# Changing a Minibinder's Interface with an SH3b Protein

The target was an SH3b domain-containing protein from *Streptomyces*.

Target sequence: MLRTIKAAGVAAAAALALTGFAAAPASAAALHTGGYLDCDLYSVDAWGSGYTPGQTIVVHHLGDFTPAQDTLVVEADGTWYVDDRPFSGWAYTVEVRDTQGNVLDSQWIHQCGIW

Starting binder: MEELEFLLWLMDEAHDLNEKYDGDYELTKAAINEIIEERGKEEGFSPEEIAEIRAKMNAAMDKAYAHYLQQLNAQR

Folding the sequences together gives this model.
Amino acid sequence: MLRTIKAAGVAAAAALALTGFAAAPASAAALHTGGYLDCDLYSVDAWGSGYTPGQTIVVHHLGDFTPAQDTLVVEADGTWYVDDRPFSGWAYTVEVRDTQGNVLDSQWIHQCGIW
Amino acid sequence: MEELEFLLWLMDEAHDLNEKYDGDYELTKAAINEIIEERGKEEGFSPEEIAEIRAKMNAAMDKAYAHYLQQLNAQR
Repeated sequence: MLRTIKAAGVAAAAALALTGFAAAPASAAALHTGGYLDCDLYSVDAWGSGYTPGQTIVVHHLGDFTPAQDTLVVEADGTWYVDDRPFSGWAYTVEVRDTQGNVLDSQWIHQCGIW
Repeated sequence: MEELEFLLWLMDEAHDLNEKYDGDYELTKAAINEIIEERGKEEGFSPEEIAEIRAKMNAAMDKAYAHYLQQLNAQR
């Protein structure tokens, strides 16, 4: 098996950076936000596309107990990604905000199977 | 033990209790609440901290069970 680039979102960001900004302004497209919850390691990944390049966003990892967040800058291709972030709880929702606290997008991701 | 560590331990206990009670939500929740009271005191949590831990744990369990019921209905 060819080594998989763990950059389904990151690889897209790198490729789009080579094509420049004029092709598709992120603000014209619907936001896409995704994530993954590892129920064995209590960690999460999150990603997005269609965001405004250069925008500083705050990614909230909403769980049942202690919330966590990551502040980052959207890549030139309108994507972003965080990996292996600490998480506490059974259910994971990704909520992306701007620095003013406005919610840009929110996505229910997954629930660990207790029931 | 810190509150977060206790909550994570309670999550593991809830999985074991759910198996023990064959998926019965009310029995599992009642058993967890007993453990919170008994073990919370043993770990040195104050009554106020125990109440907070209980509220957080019950809310998380209620949410998880509600999602389970939604998934069950979708399969029907």

All structures and binding outcomes were predicted by computer rather than measured.

## Design 1

The starting binder, the first template, received Met57→Phe and Gln70→Lys in helix 3. Met57 lay against target Trp90; Gln70 had no steady partner. Predicted affinity held, and neither change was kept. Phe57 also reached target Phe65, without evident benefit.

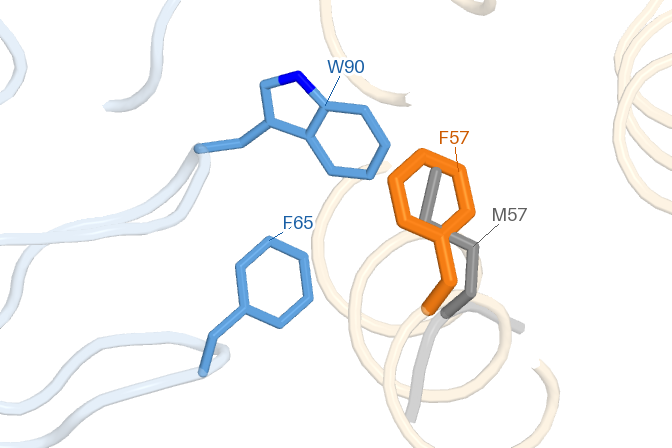
Met57→Phe beside target Phe65 and Trp90, with the old side chain gray, the new one orange and target residues blue. Each close-up shows one of several predicted models, with close polar atoms joined by dashes; the description keeps to bonds found in a majority of the models.

## Design 2

Leu4→Asn replaced a helix 1 contact with target Thr66, and Lys63→Ala replaced helix 3's salt bridge partner for target Asp64. The predicted effect was a decrease in binding. No reliable complex emerged, but losing both nonpolar contact and charge pairing was a plausible cause.

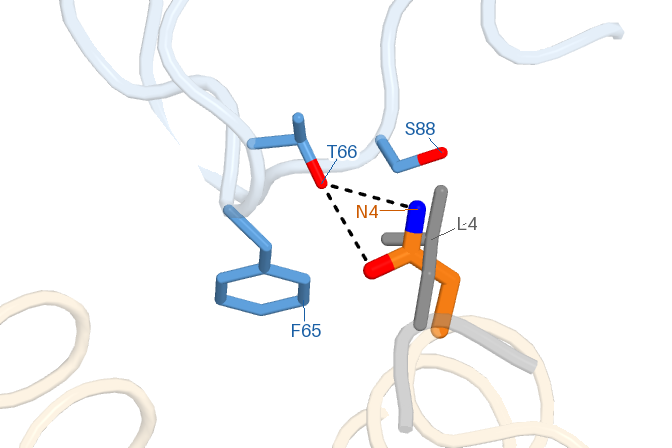
Leu4→Asn near target Phe65, Thr66 and Ser88.

## Design 3

Asp12→Met in helix 1 and Lys63→Arg altered a hydrogen bond partner of target Tyr42 and the bridge to target Asp64. In predicted binding, the variant roughly tied with the template, which stayed. Met12 rested against Tyr42, and arginine, also positive, preserved the bridge.

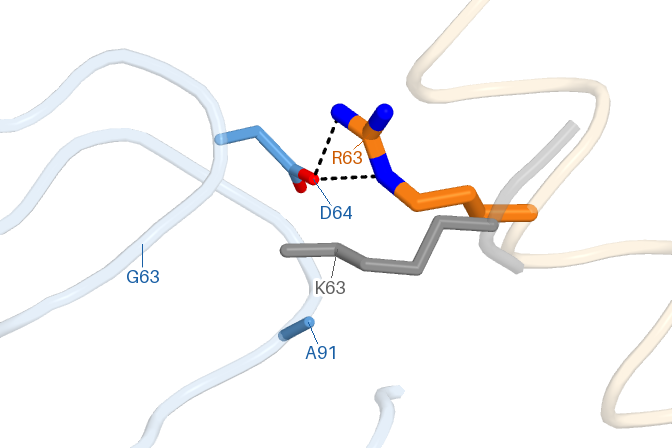
Lys63→Arg near target Gly63, Asp64 and Ala91.

## Design 4

Met11→His and Ala60→Ile changed residues in helices 1 and 3 that both touched target Phe65 and Trp90. So changed, the binder was expected to bind less strongly. It could not be placed confidently; histidine may have been too polar for this aromatic patch, or isoleucine too bulky.

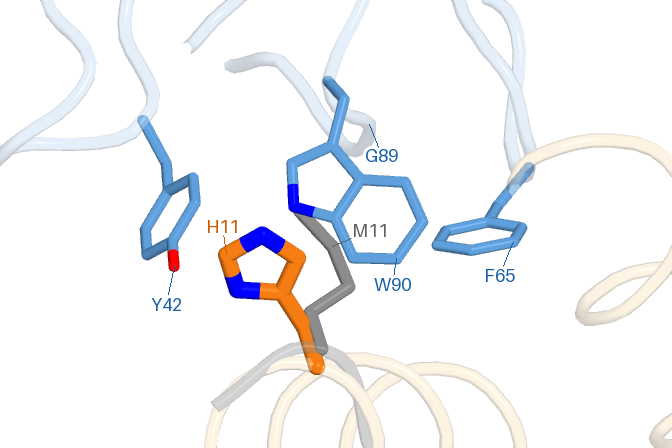
Met11→His, overlaid on the template's pose, with target Tyr42, Phe65, Gly89 and Trp90.

## Design 5

Asn18→Val in helix 1 accompanied Tyr25→Ile in helix 2. Asn18 had hydrogen-bonded to the backbone of target Ile114, and Tyr25 had touched target Trp115. As a result of the pair, predicted affinity increased, and this became the template. Both new side chains met Trp115, and binder Gly23 gained a backbone hydrogen bond to it. Compact nonpolar groups probably suited the broad indole ring.

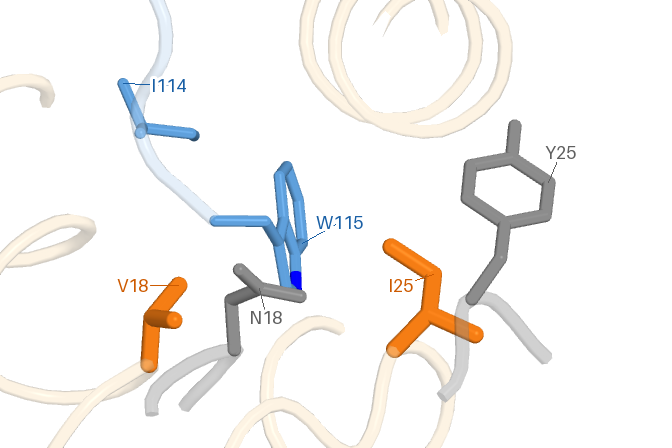
Asn18→Val and Tyr25→Ile with target Ile114 and Trp115.

## Design 6

Helix 1 received Glu3→Arg, Leu7→Ala, Met11→Trp and Ala14→Val. On the target, Glu3 had grazed Thr66, Leu7 had touched Phe65, Ala14 had met Trp90, and Met11 had nestled among Tyr42, Phe65 and Trp90. The computed effect was a large decrease in binding, with no dependable complex. Tryptophan may have overfilled methionine's space, though no change was isolated.

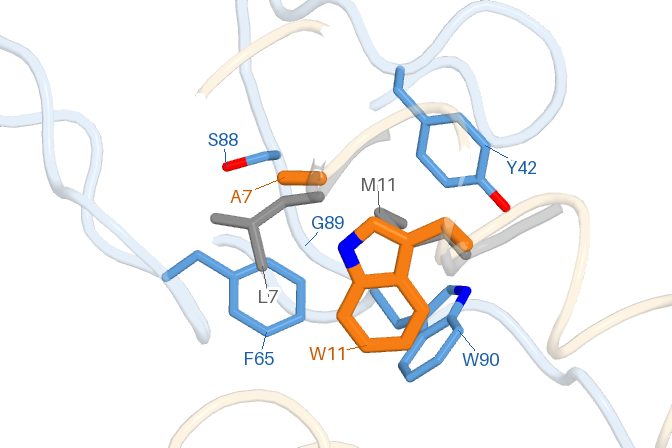
Met11→Trp and Leu7→Ala, overlaid on the template's pose, with target Tyr42, Phe65 and Trp90.

## Design 7

Gly23→Ser, Ile25→Pro, Met61→Glu and Ala64→Gly replaced residues that contacted target Trp115 from a loop and helices 2 and 3. Predicted binding strongly favored the template. The variant's placement was uncertain. Proline and glycine could have destabilized the helices, while glutamate brought charge to a nonpolar contact.

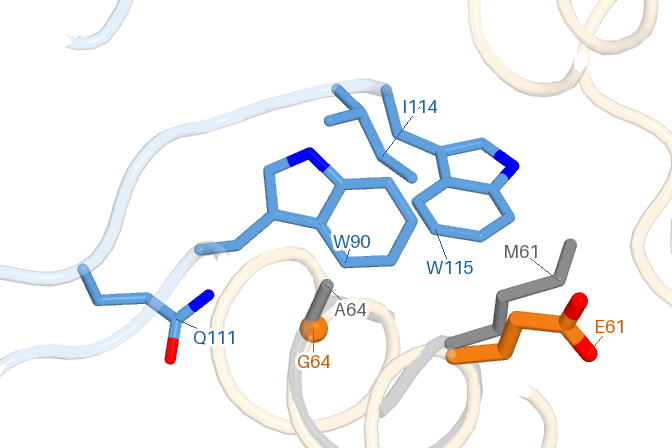
Met61→Glu and Ala64→Gly, overlaid on the template's pose, with target Trp90 and Trp115.

## Design 8

The changes were Ala14→Leu, Met57→Tyr, Ala60→Arg and His67→Thr. The first three positions bordered target Trp90, and His67 touched target Gln111. With them, the binder was predicted to bind far less strongly. No trustworthy arrangement appeared, perhaps because three larger side chains crowded Trp90.

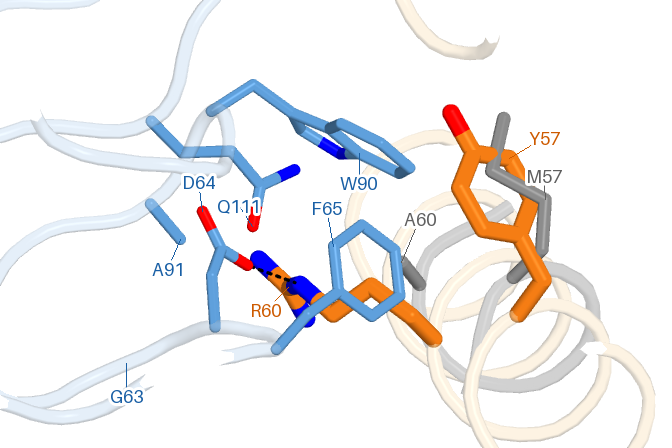
Ala60→Arg and Met57→Tyr near target Asp64, Phe65 and Trp90.

## Design 9

Asp12→Glu lengthened a side chain that now only brushed target Tyr42, and Ala64→His enlarged one against target Ile114 and Trp115. Predicted affinity fell. Glu12 met Tyr42 and His64 hydrogen-bonded to target Asp64, but position 64 left its former partners and binder Met57 lost target Phe65. Those losses may have outweighed the gains.

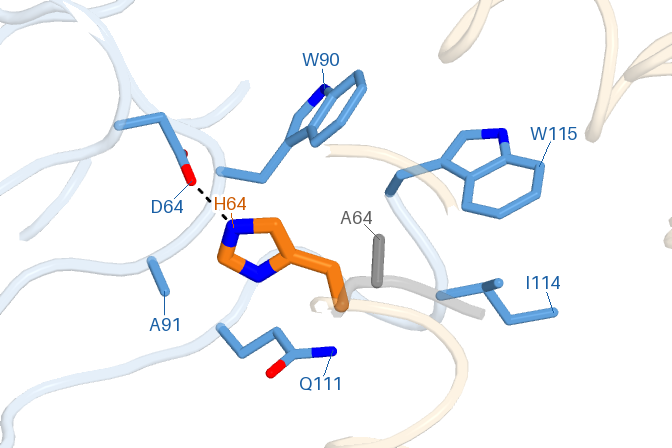
Ala64→His with target Asp64, Trp90, Ile114 and Trp115.

## Design 10

His15→Glu in helix 1 joined Met57→Phe. His15 had hydrogen-bonded to target Tyr42 and touched target Ile114; Met57 had contacted target Phe65 and Trp90. The modelled effect was an increase in binding, and both changes entered the template.

Glu15 hydrogen-bonded to both Tyr42 and Trp90, binder Asp12 regained its bond to Tyr42, and Phe57 kept methionine's partners. Since Met57→Phe had made little difference in Design 1, the likelier contributor was glutamate, whose carboxylate can accept bonds from both a hydroxyl and an indole NH.

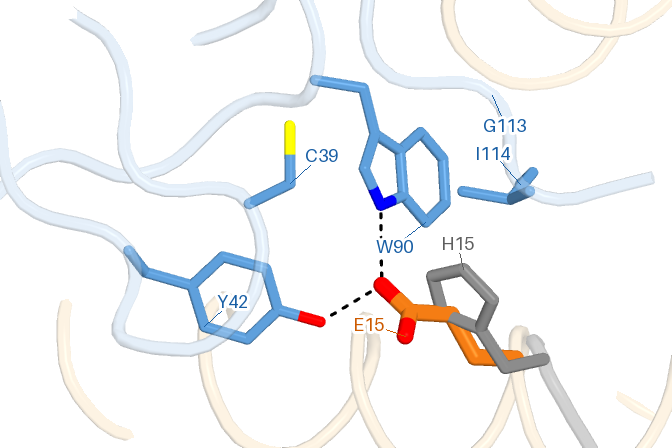
His15→Glu with target Tyr42, Trp90 and Ile114.

## Design 11

Leu8→Glu, Glu15→Ala, Ala60→Gly and Tyr68→His came together. On the target, Leu8 had touched Tyr42 and Ser88, Glu15 had bonded to Tyr42 and Trp90, Ala60 had met Asp64, Phe65 and Trp90, and Tyr68 had covered Trp115. The template had a large advantage in predicted binding. Although Glu8 hydrogen-bonded to Ser88 and His68 retained Trp115, Ala15 made no steady contact and Gly60 scarcely reached the target, probably loosening the hold on Trp90.

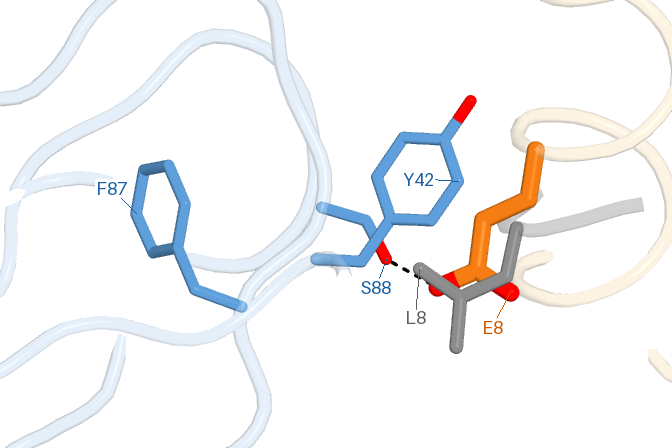
Leu8→Glu with target Tyr42, Phe87 and Ser88.

## Design 12

Ala64→Val and Tyr68→Leu changed helix 3 neighbors of target Trp115. This binder was expected to bind more weakly. Both positions retained Trp115 and Val64 added target Trp90, while binder Asp12 lost its bond to target Tyr42. The contacts offered no clear explanation.

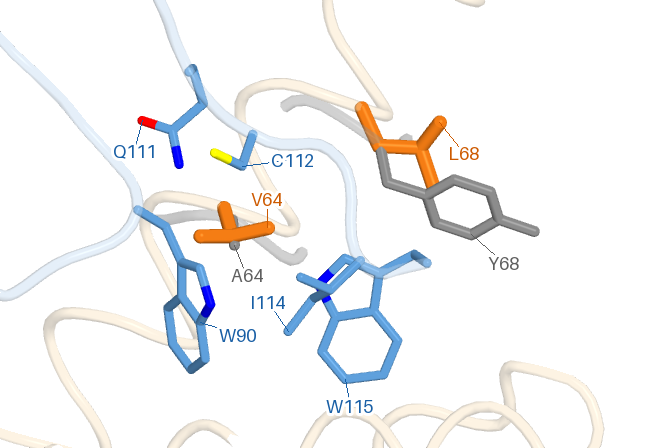
Ala64→Val and Tyr68→Leu with target Trp90, Ile114 and Trp115.

## Design 13

Val18→Phe and Ala64→His enlarged two side chains touching target Trp115. In consequence, predicted affinity decreased. Phe18 added target Ile114, and His64 hydrogen-bonded to target Asp64 and Gln111. However, position 64 lost Ile114 and binder Asp12 lost its bond to target Tyr42, suggesting that the added bulk shifted the fit.

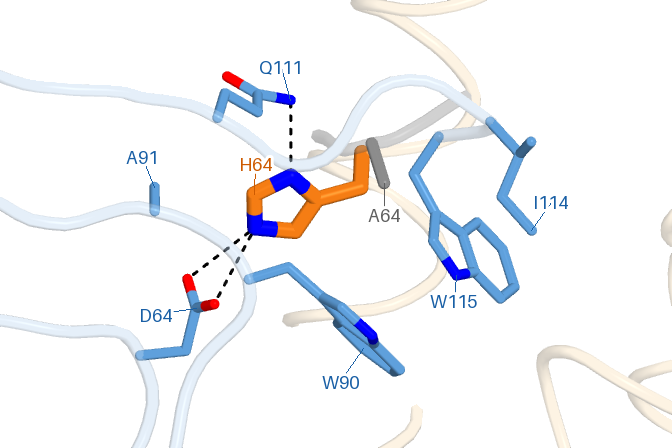
Ala64→His with target Asp64, Trp90, Gln111 and Trp115.

## Design 14

Glu3→Asp shortened a residue without a steady partner, and Tyr68→Ile replaced a ring against target Trp115. The predicted difference in binding was negligible, so the template stayed. Ile68 maintained the contact, suggesting that a ring was not essential there.

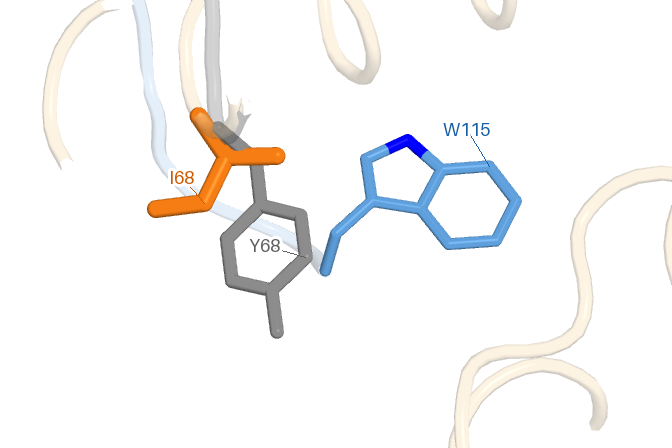
Tyr68→Ile beside target Trp115.

## Design 15

Ala14→Val, Ala64→His, Tyr65→His and Tyr68→Phe were combined. Ala14 had touched target Trp90, and the others target Trp115. The variant had a large advantage in predicted binding and became the template.

Val14 kept Trp90, while His65 and Phe68 kept Trp115. His64 hydrogen-bonded to target Asp64 and, unlike in Designs 9 and 13, retained both target Ile114 and Trp115. Binder His67 gained a hydrogen bond to target Gln111. The accompanying changes may have let His64 fit, but none could be credited alone.

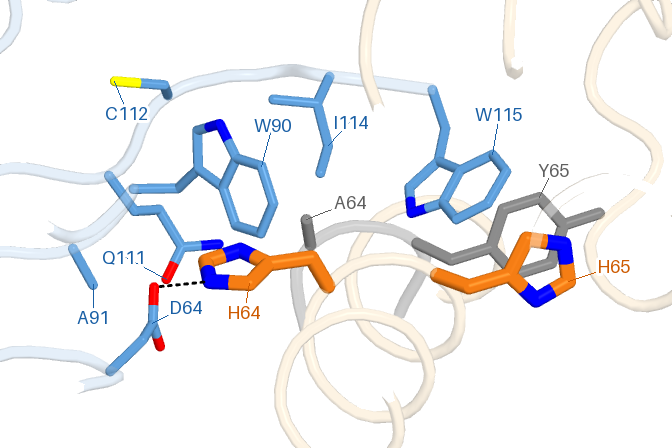
Ala64→His and Tyr65→His with target Asp64, Trp90, Gln111 and Trp115.

## Design 16

Leu8→Trp and Met11→Glu changed contacts with target Tyr42 and Ser88, while His64→Tyr and His65→Val changed contacts with target Trp115. The resulting binder was predicted to bind much less strongly and had no reliable placement. Burying charge at position 11 or losing His64's hydrogen bond could have contributed.

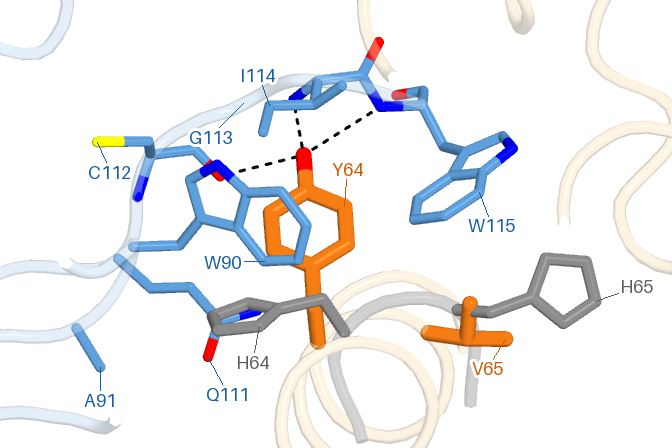
His64→Tyr and His65→Val near target Trp90, Gln111 and Trp115.

## Design 17

Leu7→Met and Val14→Asp replaced residues touching target Ser88 and Trp90, respectively. Computed affinity dropped sharply. Met7 reached target Phe65 and Asp14 remained against Trp90, while binder Asp12 lost target Tyr42. Stripping water from a carboxylate beside the indole was probably costly.

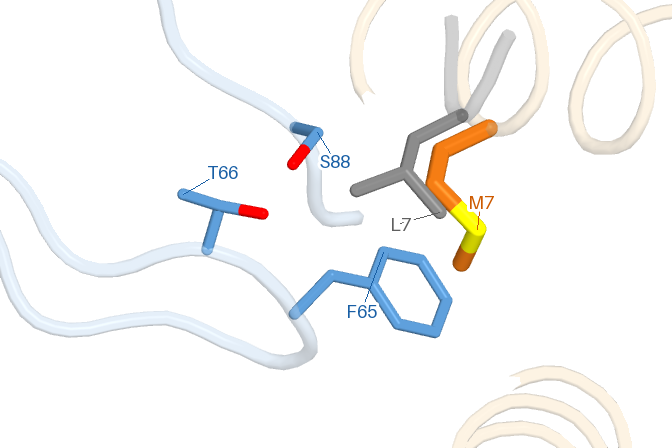
Leu7→Met with target Phe65, Thr66 and Ser88.

## Design 18

Val18→Asn, Phe57→Met, His64→Ala and His65→Tyr restored starting residues. Phe57 had touched target Phe65 and Trp90, and the others target Trp115. The predicted effect was a large loss of binding. Asn18 formed hydrogen bonds to target Ile114 and Trp115, but those from binder positions 64 and 67 to target Asp64 and Gln111 vanished, a possible cause.

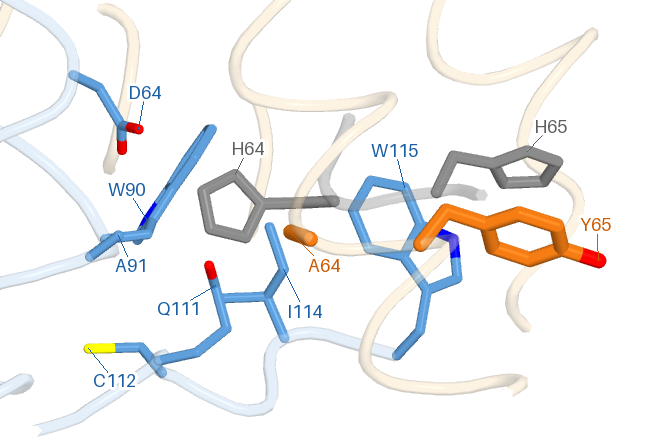
His64→Ala and His65→Tyr with target Asp64, Gln111 and Trp115.

## What the target wanted

Design 15 was the best overall, with far stronger predicted binding than the start.

Final binder: MEELEFLLWLMDEVEDLVEKYDGDIELTKAAINEIIEERGKEEGFSPEEIAEIRAKFNAAMDKHHAHFLQQLNAQR

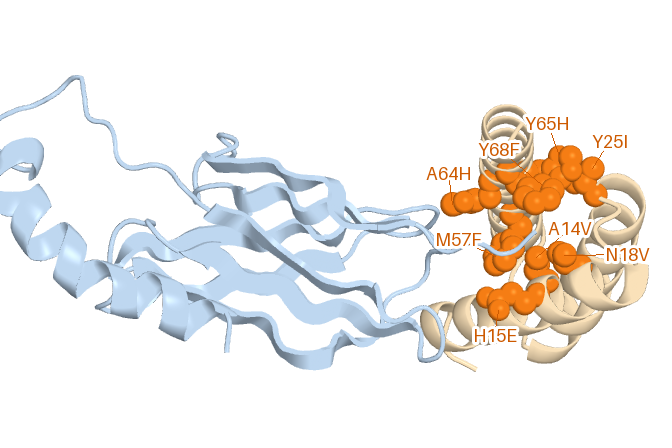
The final complex, with the target pale blue, the binder pale orange and side chains differing from the start as orange spheres.

The predictions favored close nonpolar packing around the target's aromatic loop residues. Binder Met11, Phe57 and small Ala60 met target Phe65 and Trp90, with Val14 also against Trp90. Binder Val18, Ile25, Met61, His65 and Phe68 surrounded target Trp115.

They also favored matched polar groups: binder Asp12 and Glu15 for target Tyr42, Glu15 for target Trp90, and lysine or arginine at binder position 63 for target Asp64. Binder His64 and His67 bonded to target Asp64 and Gln111, although His64 was favored only alongside Val14, His65 and Phe68.

Because changes came in groups, the warnings remained inferences. The predictions disfavored designs with acidic residues at binder positions 11, 14 or 61, replacements for Met11 or Ala60, or helix-weakening residues at the interface. Extra contacts alone did not ensure stronger predicted binding.